# Substitutions in a minibinder designed against a DUF1579 domain-containing protein

The starting design was a 72-residue helical minibinder, modelled against the strands and adjoining loops of a DUF1579 domain-containing protein from Alteromonadaceae. All structures and binding effects were computed from models of the interface, not measured.

Target sequence: MKNQFIAFIVVFTALTLHAHATPNPEAPKQLHHWSPLIGKWRTTEEGLKPDGSAWQPSKSAQWNFYWAMDGWAVRDEYFSPPLDDVQADPLKRQIGTNLRIFNAGKNEWIMAWLTKDGKRVDVYQANSDGNTIVMRTPPLTEGGKHRRITFFDIKKDSFEWKLEFSNDGQSNWLEVYRIHGKRE

Starting design: MPSSLADELSSALKKIMEAGSDSDSSSEPRAEVLRMLVDIFSDPDMQERYEEKKKDSDDDDDAFFALFFLFR

In silico complex, binder last:
């Protein structure tokens, strides 16, 4: 009785630790393009001033990427200011999550960004290779307000991120926000 | 009545266009950014979020940068 109870507990613990480590073996190979980003990150961020005159430091955040949906998806959670900032008002903390799923049939990602206030969803289609991940607003987006987000210069302990706008989605991509990631 | 975020950006755009009337080739890329931002931030939801952030910010630029949180 006693030995069986102990063995049962150990097996349960081992199974839970194993489930979060890798993409599902049956998932598309493109999931591995996210492997360098998996983990916990601290960001420093910069914005282009409204009049376009200069880049200015913004806030920092905590940004965590992990395997979700039994290793079929990438999920992230973002917290600004970081959760260890005990002086921050938790009601005013900006919190959001992406779910990122690869469609093998179309050879592209679909990604959805939701924020804690539940008032909007930001949807992207994306492509990735071993070096970059490029997200774009879907082709049917009207009004000339096209956005492009790029994860680039991805290293073991750092990455770069930029947000660009274009009126036509083809040219004059103008960078307006930057994120510099450092692994915690 | 306080001006909207779109009105503030449009005013900045007019100033850039007036100041860069020629010899400052860098003014056209900035004007293009502002035109795009005016269009995007004309959404009433964006204006509401900006005004809420202004109440908590020491710097209006920080309230503006907080809006880019919506694009991740």
């Amino acid at each position: 009785m006693k030995n069986q109870f102990i063995a049962f507990i150990v097996v349960f613990t081992a199974l839970t630790l194993h489930a979060h480590a890798t993409p599902n073996p049956e998932a598309p190979k493109q999931l591995h393009h996210w492997s360098p980003l998996i983990g916990k990150w601290r960001t420093t961020e910069e914005g282009l001033k409204p009049d376009g005159s200069a880049w200015q430091p913004s806030k920092s955040a905590q940004w965590n990427f992990y395997w979700a949906m039994d290793g079929w998806a990438v999920r992230d959670e973002y917290f600004s200011p970081p959760l260890d900032d005990v002086q921050a008002d938790p009601l005013k903390r900006q919190i959001g999550t992406n779910l990122r799923i690869f469609n093998a049939g179309k050879n592209e990602w679909i990604m959805a960004w939701l924020t804690k206030d539940g008032k909007r969803v930001d949807v992207y289609q994306a492509n990735s290779d071993g070096n970059t991940i490029v997200m774009r607003t879907p082709p049917l987006t009207e009004g000339g307000k096209h956005r492009r987000i790029t994860f680039f210069d991805i290293k073991k302990d750092s990455f770069e991120w930029k947000l660009e706008f274009s009126n036509d989605g083809q040219s004059n991509w103008l960078e307006v926000y930057r994120i510099h990631g450092k692994r915690e | 009545m306080p001006s909207s975020l779109a009105d503030e950006l449009s005013s900045a755009l007019k100033k850039i266009m007036e100041a860069g009337s020629d010899s400052d080739s860098s003014s056209e890329p900035r004007a293009e950014v502002l035109r795009m931002l005016v269009d995007i931030f004309s959404d009433p939801d964006m204006q509401e979020r900006y005004e809420e952030k202004k109440k908590d910010s020491d710097d209006d630029d920080d309230a503006f940068f907080a809006l880019f949180f919506l694009f991740r």

The binder's first two helices lay against the target's Pro50–Gly52 loop, and the second also reached target Lys145, Phe165 and Leu174. In the third helix, Arg49 and Asp56 formed salt bridges with target Asp117 and Lys92. The fourth helix and tail presented Phe64 to the target's Pro50 and Phe65, Phe68, Phe69 and Phe71 to its strands, ending with Arg72 paired to target Glu45. Substitutions refer to binder positions, and each variant was made from, and compared with, the best design so far.

## Leu37→Phe

The prediction for Leu37→Phe was stronger binding. In the second helix, leucine had only grazed target Pro50, whereas phenylalanine rested against target Leu48, Pro50, Phe165 and Val176. The larger ring probably filled a hydrophobic space that leucine could not span. The substitution was carried forward.

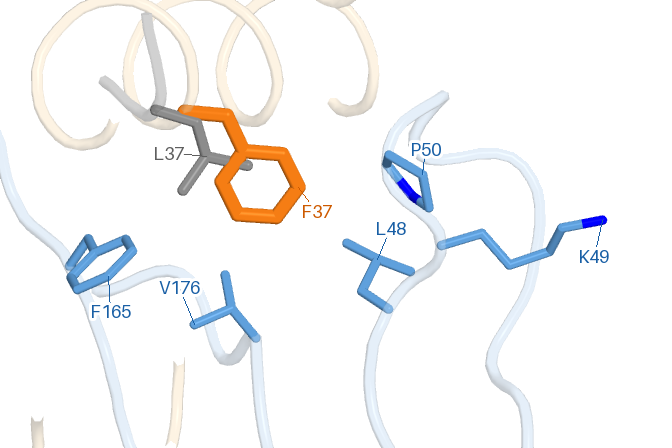
Leu37→Phe beside target Leu48, Pro50, Phe165 and Val176, with the old side chain gray, the new one orange and target residues blue. Throughout, dashed lines are the polar contacts of just the one model drawn; only those that persist from model to model count as bonds in the text.

## Phe65→Tyr/Phe71→Leu

With Phe65→Tyr/Phe71→Leu, the binder was predicted to grip the target far more loosely than the best design so far. Tyr65 added hydrogen bonds to the target's Gly47–Lys49 backbone and to its Gln56. In the tail, Leu71 kept phenylalanine's contacts with target Arg147 and Leu163 and also touched Phe165. These contacts did not explain the decline, and the pair was discarded.

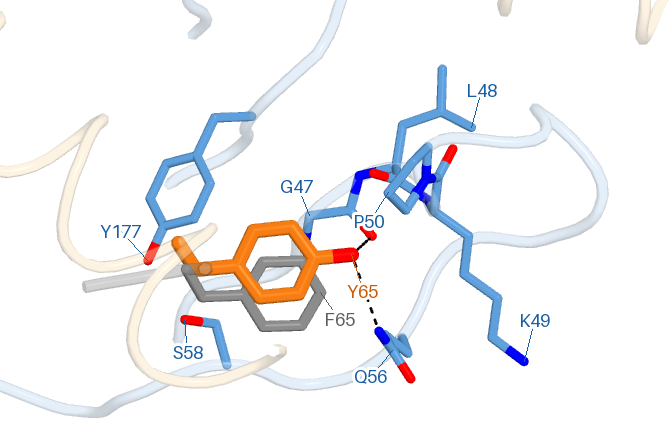
Phe65→Tyr with target Gly47, Leu48, Lys49, Gln56, Ser58 and Tyr177.

## Asp45→Glu/Phe71→Val

Asp45→Glu/Phe71→Val made the modelled hold on the target much looser. Binder residue 45, in the third helix, moved from the edge of target Arg120 to Thr141. Val71 left target Arg147 and Leu163 for Trp113, Thr137 and Ile149, and the bridge from binder Arg49 to target Asp117 disappeared. The short, branched valine may have seated the tail differently. Neither substitution was kept.

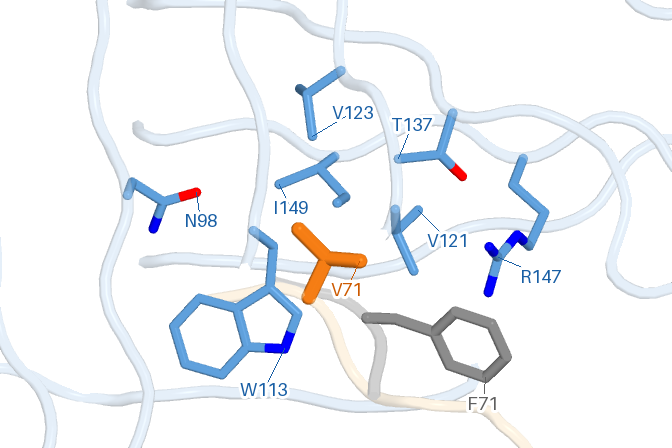
Phe71→Val among target Trp113, Thr137, Arg147 and Ile149.

## Glu32→Val/Phe65→Glu

The Glu32→Val/Phe65→Glu variant was expected to bind about as tightly as the best design so far. Val32, in the second helix, weakened the contact with target Leu174. Glu65 lost the ring's contacts with target Leu48, Lys49 and Ser58, but stayed against Gly47 and hydrogen-bonded to Gln56. That bond may have offset the lost nonpolar surface. The pair was not adopted.

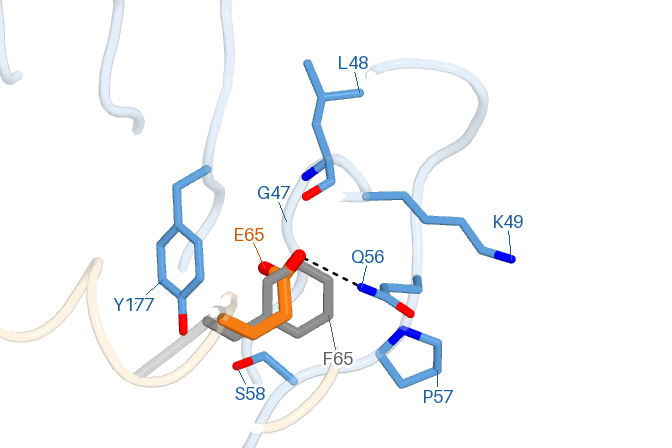
Phe65→Glu near target Gly47, Gln56 and Ser58.

## Asp45→Glu

Predicted affinity was essentially unaltered by Asp45→Glu. The extra methylene turned a glancing contact with target Arg120 into a salt bridge, but ion pairs often gain little over hydration of the separate charges. The result pointed to Val71 as the likelier cause of the earlier Asp45→Glu/Phe71→Val loss. The variant was not retained.

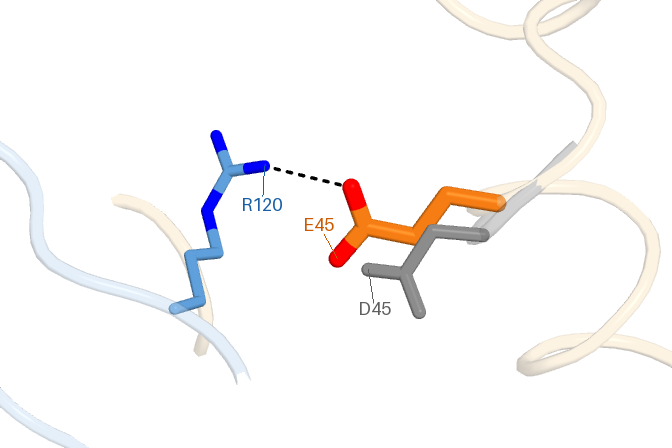
Asp45→Glu beside target Arg120.

## Ala66→Ser/Phe69→Asn

For Ala66→Ser/Phe69→Asn, computed binding went down. Both fourth-helix positions kept their backbone hydrogen bonds, to target Gln94 and Trp113 respectively. However, Phe69 had lain against target Tyr78, Gln94, Ile95, Gly96, Trp113 and Thr115, while the Asn69 side chain reached only Gln94. A small amide probably left this broad surface poorly covered, although a contribution from Ser66 could not be excluded. The pair was dropped.

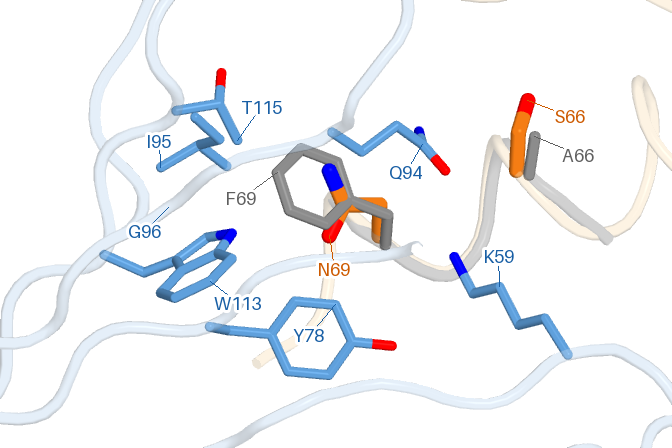
Ala66→Ser and Phe69→Asn with target Tyr78, Gln94, Trp113 and Thr115.

## Arg49→Asn

Once Arg49→Asn was made, the binder was expected to grip more loosely than the best design so far. Arginine had formed a salt bridge with target Asp117, whereas asparagine, shorter and uncharged, found no lasting partner. Loss of this bridge was the simplest explanation, and Arg49 was kept.

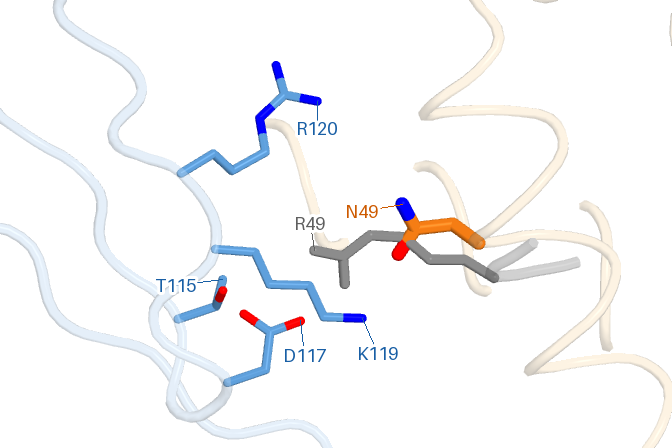
Arg49→Asn near target Asp117, Lys119 and Arg120.

## Phe64→His

The predicted effect of Phe64→His was a much looser hold. Both rings touched target Pro50, so the contacts alone did not account for so large a change. The more polar imidazole may have been a poorer partner for proline, or may have supported the binder's own helices less well. Phe64 stayed in place.

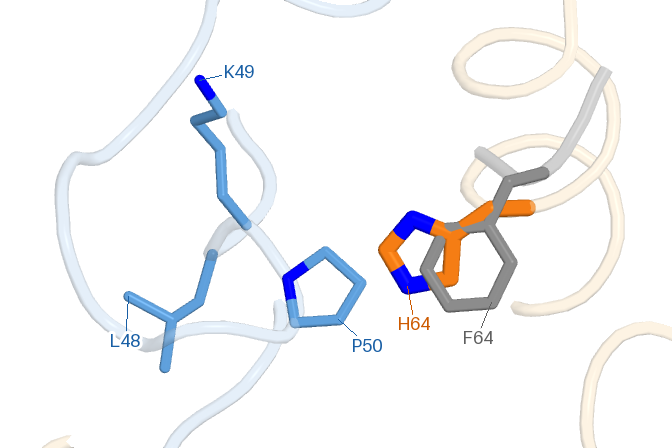
Phe64→His beside target Leu48, Lys49 and Pro50.

## Leu34→Phe/Phe65→Tyr

The Leu34→Phe/Phe65→Tyr variant was predicted to bind more weakly than the best design so far. Phe34, in the second helix, added target Pro50 to leucine's contact with Asp51, and Tyr65 again hydrogen-bonded to the target's Gly47–Lys49 backbone and Gln56. However, binder Ala12 and Arg30 lost contacts with target Asp51 and Gly52. Extra bulk may have disturbed the fit around this loop, but neither substitution was isolated, and both were set aside.

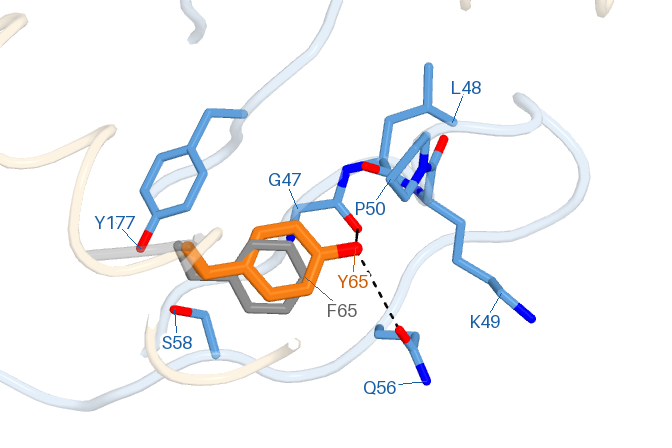
Phe65→Tyr alongside target Gly47, Leu48, Lys49, Gln56 and Ser58.

## Phe69→Leu/Phe71→Leu

Modelled affinity was compromised by Phe69→Leu/Phe71→Leu. Leu71 preserved the contacts with target Arg147 and Leu163, but Leu69 kept only Tyr78 and Gln94 and lost the backbone hydrogen bond to target Trp113. The binder also shifted on the target. Hydrophobicity alone seemed insufficient to replace the flat rings, and the variant was discarded.

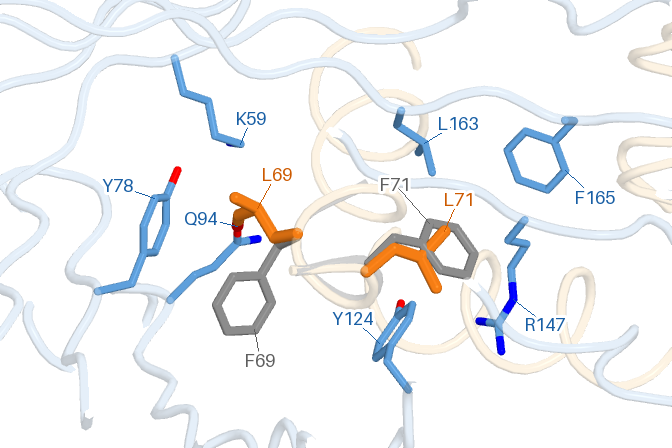
Phe69→Leu and Phe71→Leu with target Tyr78, Gln94, Arg147 and Leu163.

## Asp43→Glu/Asp45→Glu

Predicted binding went up with Asp43→Glu/Asp45→Glu. Binder Glu45 again formed a salt bridge with target Arg120, and binder Phe41 gained a contact with target Phe165. Residue 43, in the loop before the third helix, had no persistent target contact before or after. Because Asp45→Glu alone had been neutral, the gain appeared to require Glu43, perhaps through an effect on the loop's shape. Both were carried forward.

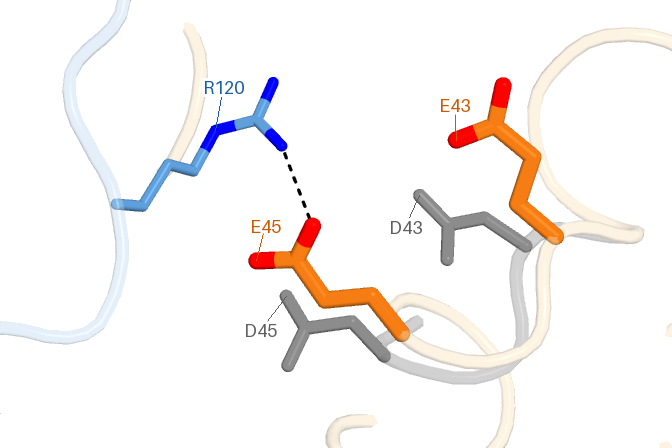
Asp43→Glu and Asp45→Glu, shown with target Arg120.

## Ile16→Val/Phe65→Tyr

With Ile16→Val/Phe65→Tyr, the binder was predicted to grip more tightly than the best design so far. Residue 16, in the first helix, only brushed target Asp51 in either form. Tyr65 hydrogen-bonded to the target's Gly47–Lys49 backbone and Gln56, and its ring reached Tyr177. Binder Asp61 traded a salt bridge with target Lys49 for a hydrogen bond to Gln56. Tyr65 had made the same bonds in two weaker variants, so any benefit from it seemed to depend on the rest of the sequence. The pair was carried forward.

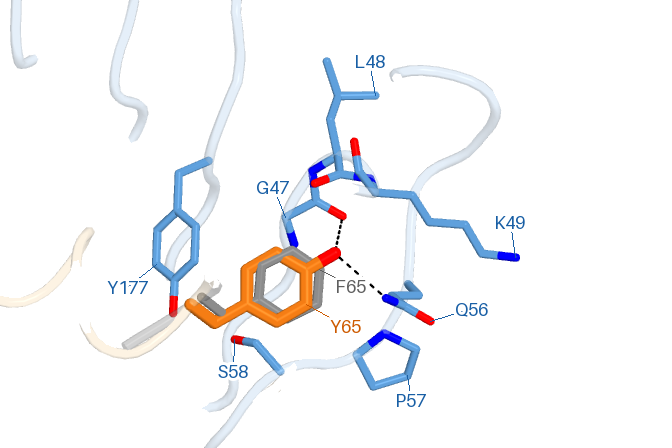
Phe65→Tyr amid target Gly47, Leu48, Lys49, Gln56 and Tyr177.

## Phe69→Lys

Phe69→Lys left the computed hold much looser. Lysine formed a salt bridge with target Glu45 and hydrogen bonds to target Tyr78, Ser80, Tyr177 and the Lys59 backbone, but abandoned Ile95, Gly96, Trp113 and Thr115. The new polar bonds probably could not repay the loss of the ring's broad contact and the cost of desolvating a charge. Phe69 was retained.

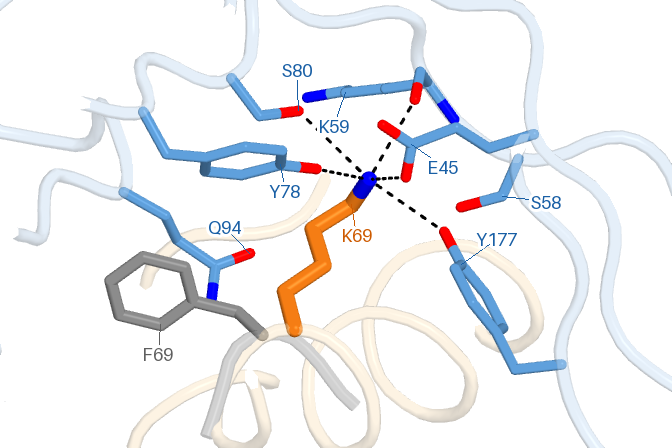
Phe69→Lys with target Glu45, Lys59, Tyr78, Ser80 and Tyr177.

## Ala12→Val/Leu70→Tyr

The Ala12→Val/Leu70→Tyr variant was expected to bind more weakly than the best design so far. In the first helix, Val12 touched target Asp51 as alanine had. At the end of the fourth helix, Leu70 had rested against target Arg120, but Tyr70 lay against Thr115. Binder Asp39 also lost its hydrogen bond to the target's Gly144 backbone, and binder Glu43 lost a salt bridge to target Lys145 that was present in the best design so far. The cause could not be assigned, and neither substitution was kept.

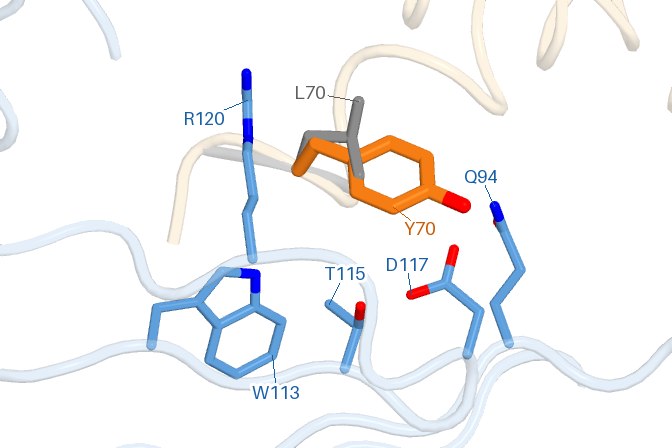
Leu70→Tyr near target Thr115, Asp117 and Arg120.

## Asp61→Ile/Leu70→Tyr

Predicted affinity fell with Asp61→Ile/Leu70→Tyr. Ile61, in the fourth helix, still touched target Pro50 but could not hydrogen-bond to Gln56. Tyr70 met target Thr115 and hydrogen-bonded to Asp117, while the salt bridges from binder Arg49 to Asp117 and from binder Asp56 to target Lys92 were lost. Here tyrosine may have competed with arginine for the same carboxylate. The pair was dropped.

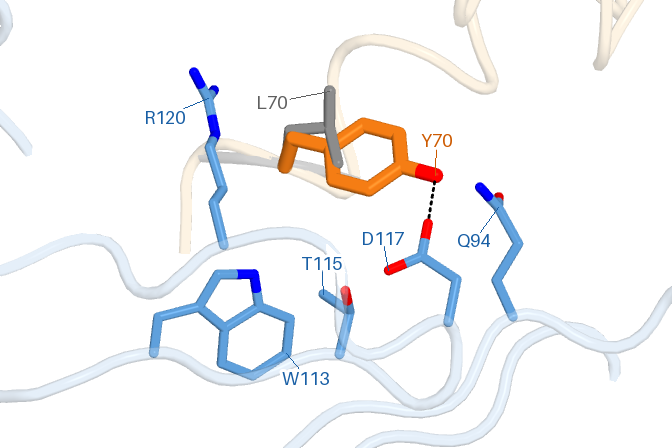
Leu70→Tyr with target Thr115, Asp117 and Arg120.

## Arg49→Ile/Leu70→Tyr

For Arg49→Ile/Leu70→Tyr, modelled binding went down. Ile49 exchanged the bridge to target Asp117 for a contact with Lys119. Tyr70 hydrogen-bonded to target Asp117 and touched Thr115 and Arg120, but this apparently did not replace the ion pair. The result agreed with Arg49→Asn, although Tyr70 may also have contributed. The variant was not adopted.

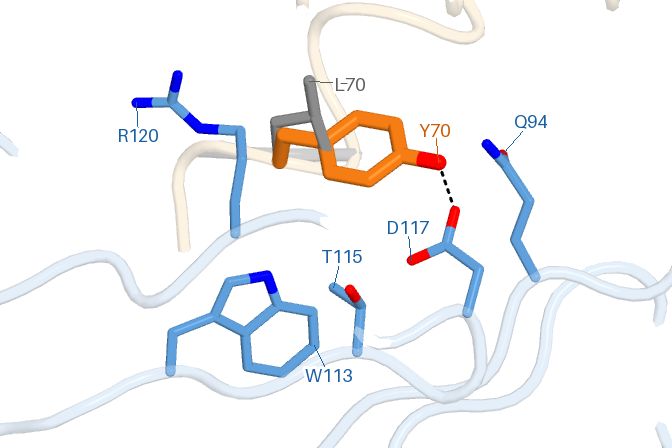
Leu70→Tyr among target Trp113, Thr115, Asp117 and Arg120.

## Asp61→Glu/Phe69→Met

Once Asp61→Glu/Phe69→Met was introduced, the predicted grip was looser than that of the best design so far. Glu61 touched target Gln56 without hydrogen-bonding to it and left Pro50. Met69 preserved much of phenylalanine's footprint, including the backbone hydrogen bond to target Trp113, but missed Ile95 and Gly96. Either loss could have mattered, and both substitutions were discarded.

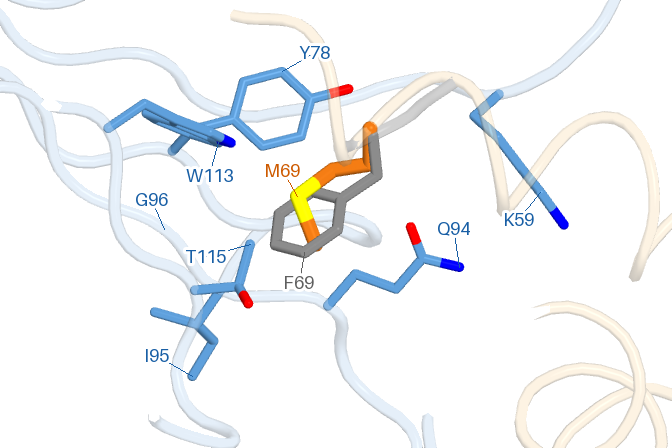
Phe69→Met with target Tyr78, Gln94, Ile95, Gly96, Trp113 and Thr115.

## Final design and target preferences

The best design overall carried Ile16→Val/Leu37→Phe/Asp43→Glu/Asp45→Glu/Phe65→Tyr. It was predicted to bind far more strongly than the starting design, and its interface was modelled with confidence.

Final design: MPSSLADELSSALKKVMEAGSDSDSSSEPRAEVLRMFVDIFSEPEMQERYEEKKKDSDDDDDAFYALFFLFR

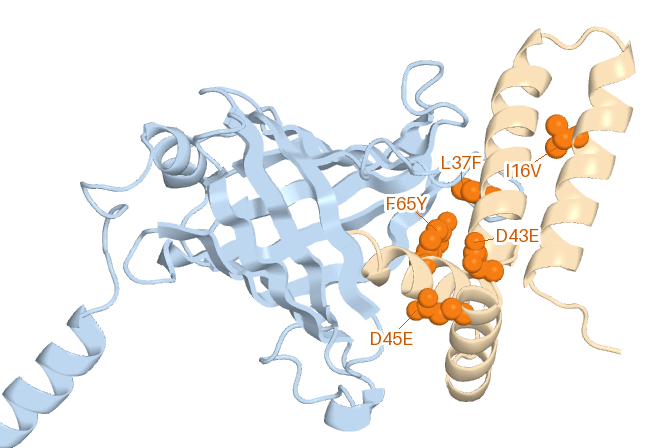
The final complex, with the target pale blue, the binder pale orange and side chains that differ from the start as orange spheres.

The predictions favored aromatic rings at the main points of contact: binder Phe37 against target Pro50, Phe165 and Val176, Phe64 against Pro50, and Phe69 across Tyr78, Gln94–Gly96 and Trp113. Each was supported by a single substitution. Phe71, against target Arg147 and Leu163, also appeared worth keeping, although it was only replaced in pairs. Binder position 65 seemed more tolerant, with tyrosine's hydrogen bonds accompanying a gain in only one sequence context. Binder Phe68 and Arg72 made extensive contacts but were never varied.

Among charged binder residues, the predictions favored Arg49 opposite target Asp117, and Glu43 together with Glu45, which finally faced target Lys145 and Arg120. Asp61 and Leu70 were best left unchanged, on the evidence of paired substitutions only. The predictions argued against histidine at 64, non-aromatic side chains at 69 or 71, short neutral side chains at 49, and above all trading a well-seated ring such as Phe69 for additional polar bonds.